# A helical minibinder against a Pedobacter cyclic nucleotide-binding domain

The surface this binder covers is largely greasy: a long helical stretch rich in leucines, with loops and a patch of nonpolar strand residues alongside. It belongs to a cyclic nucleotide-binding domain-containing protein from Pedobacter, and the binder is a 66-residue pair of helices.

Target sequence: MDVENYSQKLNAFHSLSPGLKAYISTIAKKTAYKAGQTVFLTREDYNFYPLIESGSLRLMAIDKDNDEEIVIRTYNAEEFLYHFPNVMPRSRFELYVEFLEDSYLIAFSEKHYSNLLKLFPDAYLLNLSYTAWHLNIQLELLFGNNKIPDRQEHI

Starting binder: MTDEEAFERSKELMAQVYELMIEAIVAHLDGDPELEAKKKQQTLEKLLEILSIIYDVYKKREEEAQ

Co-folded model of the target and the binder:
């Protein structure tokens, strides 16, 4: 049931064939997180196309030069994070998430994602549309009217 | 380029976007508006490069459907 909603949310990025929807339903996994928990998504097994099924979190960076924590954006239920674990490592910054309340994420593993790409030729169009959606998020953060979060709001 | 190549390139560029974006946020918090503006402009340039890649993939799809 929760996995059916996940497939419908992915379908909003790019129209998915019934076979691809069924496959995603078999590979998706729901993971529970507690309020106050911090997670480096690169270290999670199930971290591709992460949807916040319930709860809320903040995307954070730690500045390795001075150990300061930087708030990037708050995410709420029904939103996807942009994350692919094999994205190039950050030399100065490391990204993590801080859960603001008890939360569930739905995602699939890199192995399942690799198999999905082999089985479904339209999966690359899904990837590109997902990326385009997240470009809008980045434009809003940089050039929108929203206030950049203060470091002290993190405390 | 192939769809796979377009996606892999877009991922590389998106990683650079995150680094530049966070540098812009740090410059803002440090009260350095000249550096903030420079990092925002560099971020925008990378975002436009990603959009160009995505546009080219969808343009090819439209041409093939004709």
């Amino acid at each position: 049931m929760d996995v059916e909603n996940y497939s419908q949310k992915l379908n909003a990025f790019h129209s998915l064939s019934p076979g691809l929807k069924a496959y995603i339903s078999t590979i998706a996994k729901k993971t529970a997180y507690k309020a106050g928990q911090t997670v480096f998504l690169t270290r999670e097994d199930y971290n591709f196309y992460p949807l916040i099924e319930s709860g809320s979190l903040r995307l954070m960076a730690i500045d390795k030069d001075n150990d300061e924590e930087i708030v990037i954006r708050t995410y709420n239920a029904e939103e996807f994070l942009y994350h692919f674990p094999n994205v190039m490592p950050r030399s100065r910054f490391e990204l993590y998430v801080e859960f603001l309340e008890d939360s569930y994420l739905i995602a699939f593993s890199e192995k399942h994602y690799s198999n999905l790409l082999k089985l479904f030729p339209d999966a690359y169009l899904l990837n590109l549309s997902y990326t385009a959606w997240h470009l809008n998020i980045q434009l809003e953060l940089l050039f929108g009217n929203n206030k950049i979060p203060d470091r002290q709001e993190h405390i | 380029m192939t769809d796979e190549e377009a996606f892999e390139r877009s991922k590389e560029l998106m990683a650079q976007v995150y680094e530049l974006m966070i540098e812009a946020i740090v410059a803002h918090l440090d009260g350095d508006p000249e550096l903030e503006a420079k990092k925002k402009q560099q971020t925008l340039e990378k975002l436009l490069e990603i959009l160009s890649i995505i546009y080219d993939v969808y343009k090819k799809r439209e041409e093939e459907a004709q």

Binder helix 1 runs from target Y124 across to the strand residues I70, I72 and F93, while helix 2 follows target L125, L128, L135 and L139. All structures and changes in binding here are computed, not measured. Each mutant carries one swap on the template, meaning the best design so far.

## 1. K11Y

With K11Y on the binder, predicted affinity matches the template's. The helix 1 lysine lies against target F84, whereas tyrosine meets Y82 and H83. One set of contacts seems to replace another of similar worth, and we keep lysine.

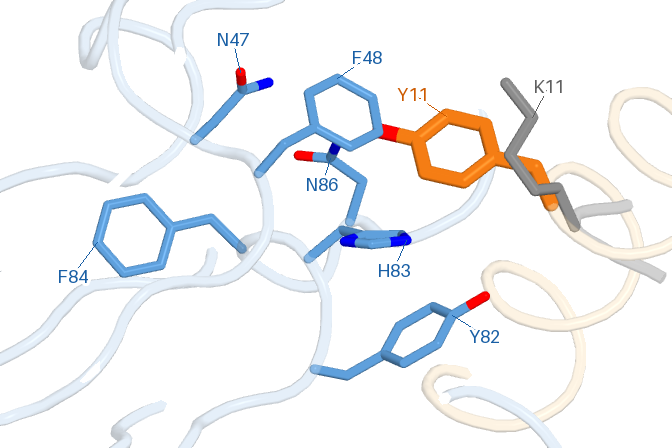
K11Y near target Y82, H83 and F84, with the old side chain gray, the new one orange and target residues blue. Here and below, any dashes link polar atoms that lie close in one sampled model; the description keeps to bonds found in a majority of the models.

## 2. D3A

Our calculations indicate that D3A favors complex formation. The aspartate, at the start of helix 1, rests against target Y124; alanine only grazes Y124, L125 and L128. Elsewhere, binder I25 gains target I70, L51 gains A132, and Y58 hydrogen-bonds to the L125 backbone. Removing a charge beside nonpolar side chains may let the binder settle better. This mutant becomes the template.

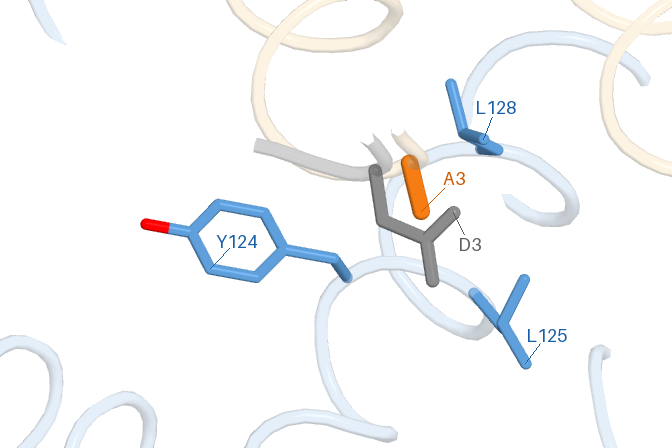
D3A beside target Y124, L125 and L128.

## 3. E4W

The E4W mutant is predicted to bind less avidly than the template. Glutamate both leans on target Y124 and hydrogen-bonds to it, while tryptophan keeps the contact without the bond. That loss may contribute, as may the difficulty of fitting a rigid ring at the end of helix 1.

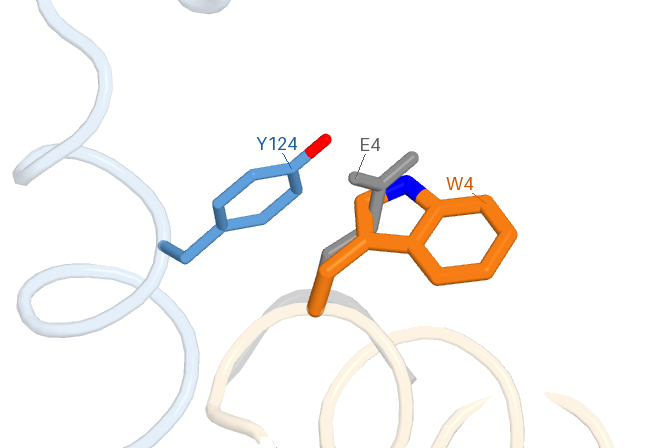
E4W next to target Y124.

## 4. I54Q

I54Q impairs predicted binding. This helix 2 isoleucine nestles among target L128, T131 and A132, but glutamine merely brushes N127 and L128. Binder E4 also loses Y124, and a new salt bridge from binder K11 to target E110 comes with binder E8 approaching that same negative charge. A polar amide seems a poor substitute in this mostly nonpolar spot.

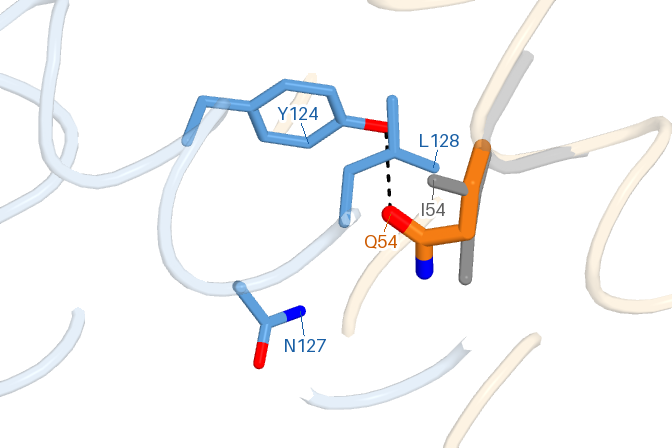
I54Q near target Y124, N127 and L128, with the old binder superposed on the new pose.

## 5. I54V

With I54V, predicted affinity falls far below the template's. Valine keeps target L128 but no longer reaches T131 or A132. It is just one carbon smaller than isoleucine and has the same branching, so nonpolar character alone appears insufficient: the side chain must also span the gap.

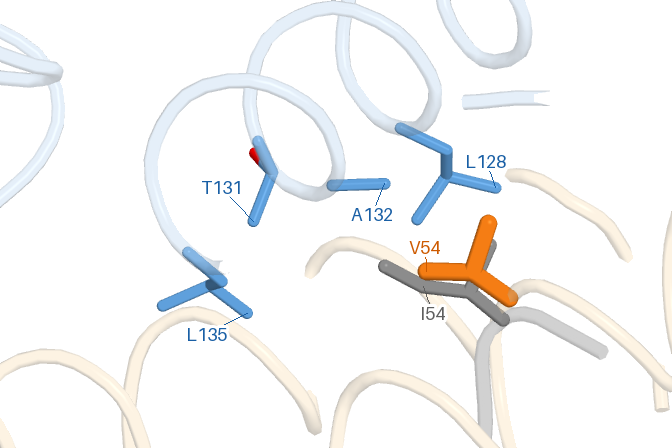
I54V among target L128, T131, A132 and L135.

## 6. L29F

L29F comes out neutral toward complex formation in our calculations. Leucine, at the far end of helix 1, touches D150 and R151 in the target's tail, and phenylalanine finds no lasting partner. Those peripheral contacts seem to be worth little, and leucine stays.

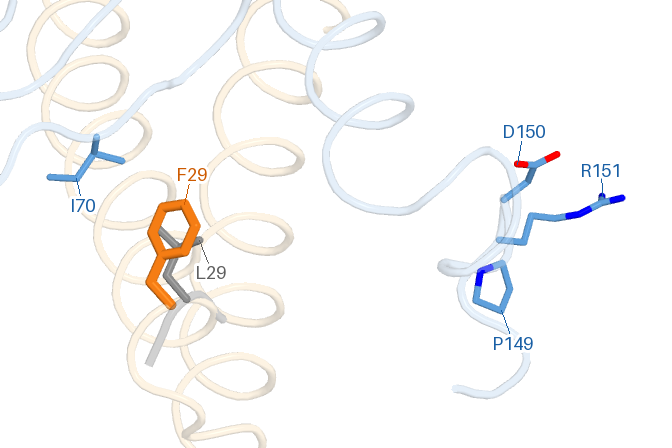
L29F near target I70, P149, D150 and R151.

## 7. Y58F

The Y58F mutant is predicted to bind more avidly than the template. Late in helix 2, tyrosine lies against target L125 and hydrogen-bonds to its backbone and to S129. Phenylalanine gives up the bonds and sits against H14, L125 and L128. Presumably the ring fits better without a hydroxyl to accommodate; hydrogen bonds do not always repay the cost of shedding water. We carry this swap forward alongside D3A.

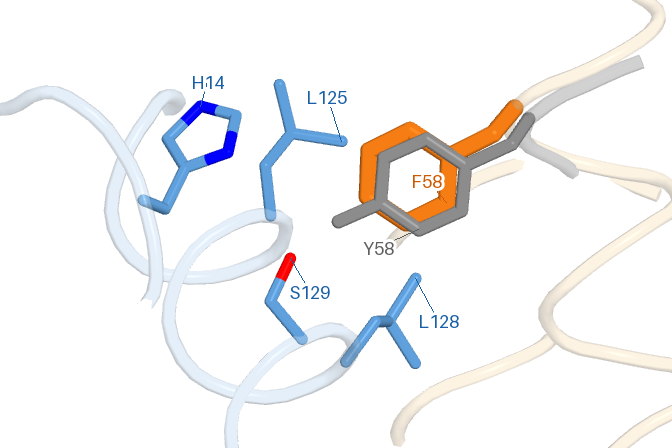
Y58F among target H14, L125, L128 and S129.

## 8. L48M

L48M is expected to make no difference to binding. Neither leucine nor methionine at this helix 2 position holds a consistent contact with the target, so a conservative swap has little to alter. The template is unchanged.

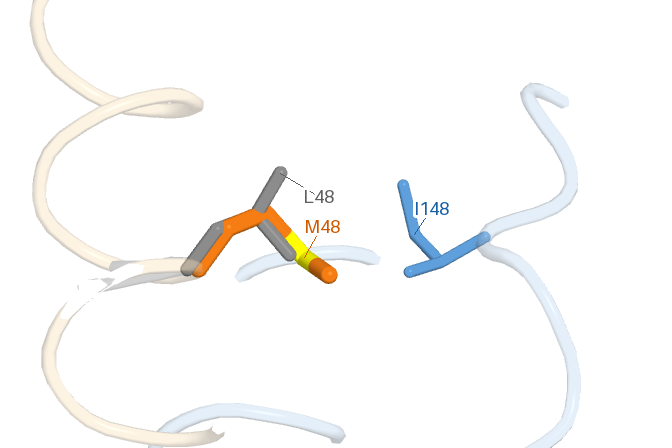
L48M with target I148.

## 9. F7V

With F7V, predicted affinity stays level with the template's. The helix 1 phenylalanine touches target Y113, L117, Y124 and N127. Valine retains Y124 and N127 and picks up L128, which may offset its shorter reach. The ring seems dispensable, though with nothing gained we keep it.

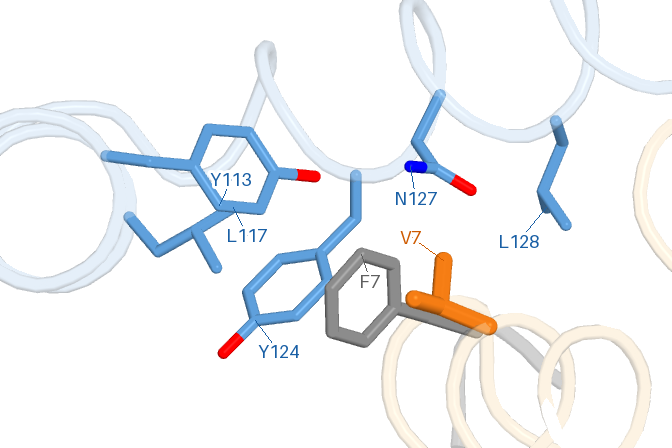
F7V among target Y113, L117, Y124, N127 and L128.

## 10. I54A

Our calculations indicate that I54A strongly disfavors complex formation. Like valine, alanine keeps target L128 and loses T131 and A132. The binder also moves on the surface, separating its E4 from target Y124, A6 from L128 and I50 from L135. Isoleucine thus appears to help seat both helices.

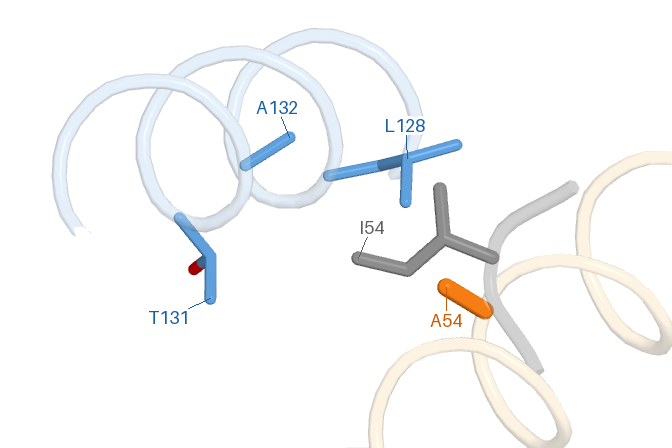
I54A facing target L128, T131 and A132.

## 11. I25F

The I25F mutant is expected to bind about as well as the template. This helix 1 isoleucine covers target I70 and I72 on the strand patch. Phenylalanine keeps I72 and exchanges I70 for P149, apparently an even trade, so it is not adopted.

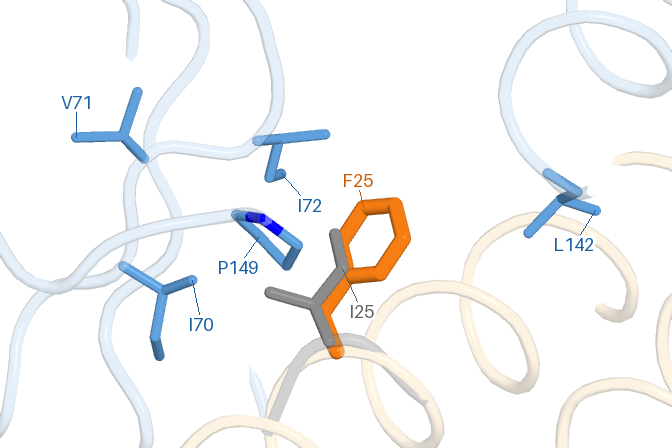
I25F near target I70, I72 and P149.

## 12. I25W

I25W leaves modelled binding much as it is. Tryptophan abandons target I70 and I72 and instead hydrogen-bonds to the backbone of V71, while binder I22 loses target A61. The position seems to accept quite different large side chains without rewarding them, and isoleucine remains.

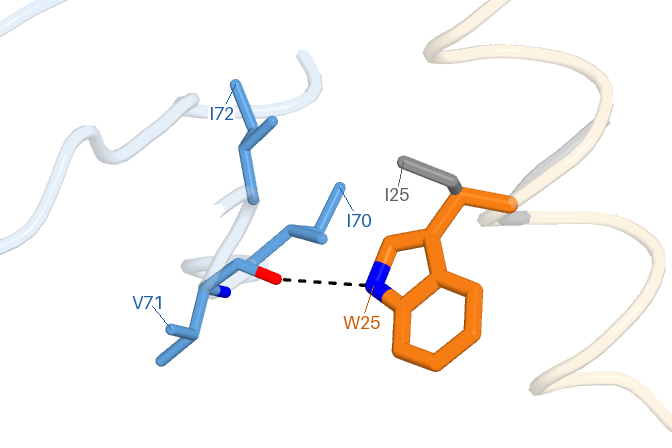
I25W alongside target I70, V71 and I72.

## 13. I50Y

With I50Y, predicted affinity drops sharply from the template's. The helix 2 isoleucine rests on target L135. Tyrosine keeps that contact, adds L128 and T131, and hydrogen-bonds to the L128 backbone, which sounds attractive in isolation. But the binder is displaced: its L51 loses target A132 and L135, and I54 loses T131. The ring probably wins its contacts by crowding out its neighbors.

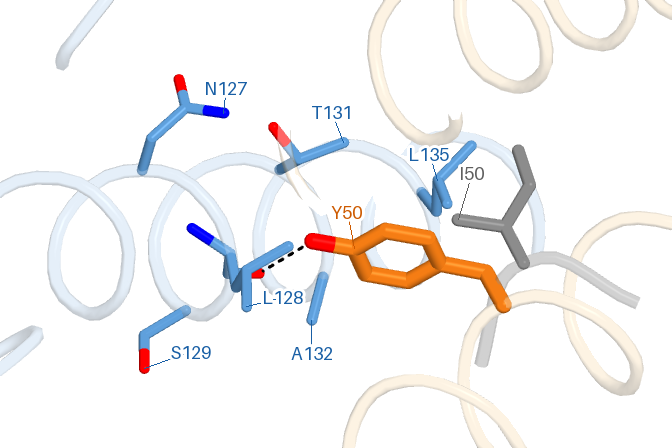
I50Y among target L128, T131, A132 and L135.

## 14. E4R

By our calculations, E4R neither favors nor disfavors the complex. Arginine still lies against target Y124 but loses the hydrogen bond, and binder A3 comes against target L125. So neither that bond nor the negative charge looks essential, and tryptophan's penalty may owe more to its shape. Glutamate stays.

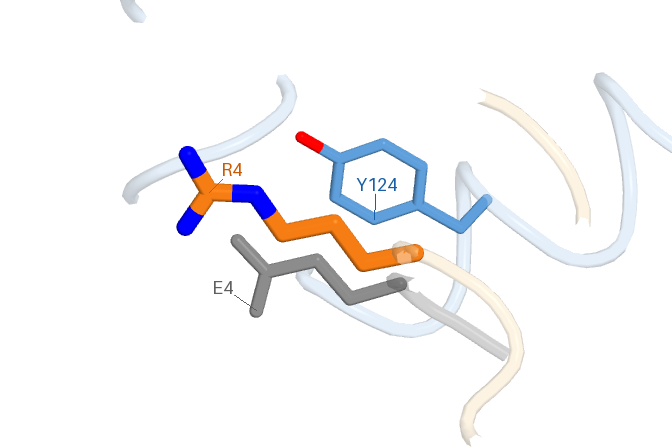
E4R next to target Y124.

## 15. F58S

The F58S mutant is predicted to bind far less avidly than the template. Phenylalanine's contacts with target H14, L125 and L128 disappear, and serine makes no stable replacement. New contacts between helix 1 and the target's tail do not compensate. Taken with Y58F, this suggests that the ring's nonpolar bulk is what counts here.

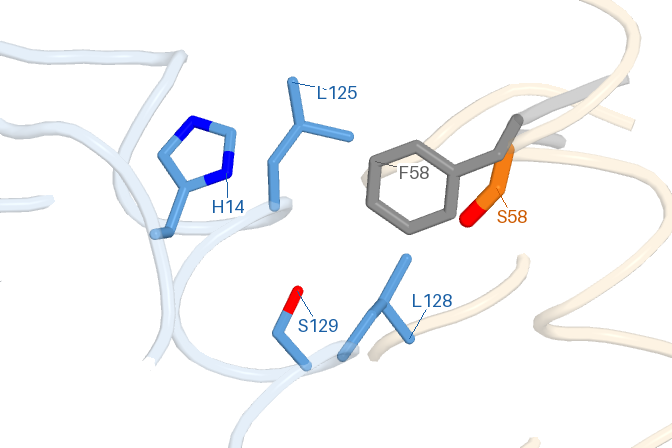
F58S near target H14, L125, L128 and S129.

## 16. S10R

S10R is expected to weaken binding. The helix 1 serine only skims target N127, whereas arginine hydrogen-bonds to it and reaches L128. Meanwhile binder E4 and F7 leave target Y124 for other partners, and A6 loses L128. The long side chain seems to disturb the start of the helix more than its bond is worth.

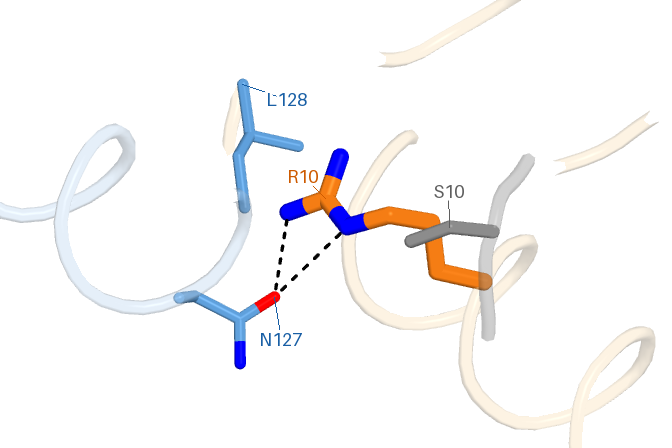
S10R beside target N127 and L128.

## The resulting design

The best design is D3A/Y58F, predicted to bind far better than the starting binder and modelled with a confident interface.

Final binder: MTAEEAFERSKELMAQVYELMIEAIVAHLDGDPELEAKKKQQTLEKLLEILSIIYDVFKKREEEAQ

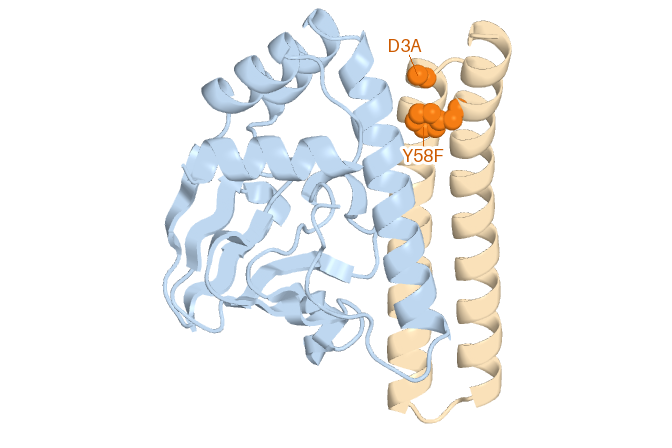
The whole final complex, with the target pale blue, the binder pale orange, and the D3A and Y58F side chains as orange spheres.

## What this target wants

The predictions favor a closely fitted nonpolar face on binder helix 2. Position 54 wants isoleucine's reach to target L128, T131 and A132; smaller or polar residues fare worse. Position 58 prefers phenylalanine, against target H14, L125 and L128, to tyrosine, and does poorly with serine. Position 50 is better served by isoleucine on target L135 than by a bulky tyrosine.

Binder L44, L47 and L51 extend that face, and M14, Y18, I22 and V26 line helix 1 from the target's helical stretch to its strand patch. These were never swapped, so their importance rests on modelled contacts alone.

Early in helix 1, the predictions favor alanine over aspartate at position 3 and serine over arginine at 10, and they disfavor tryptophan at 4. Positions 7, 11, 25, 29 and 48 tolerate the swaps tried. Above all, the predictions argue against shrinking the side chains at 54 and 58, or adding a hydrogen bond at the expense of the surrounding fit.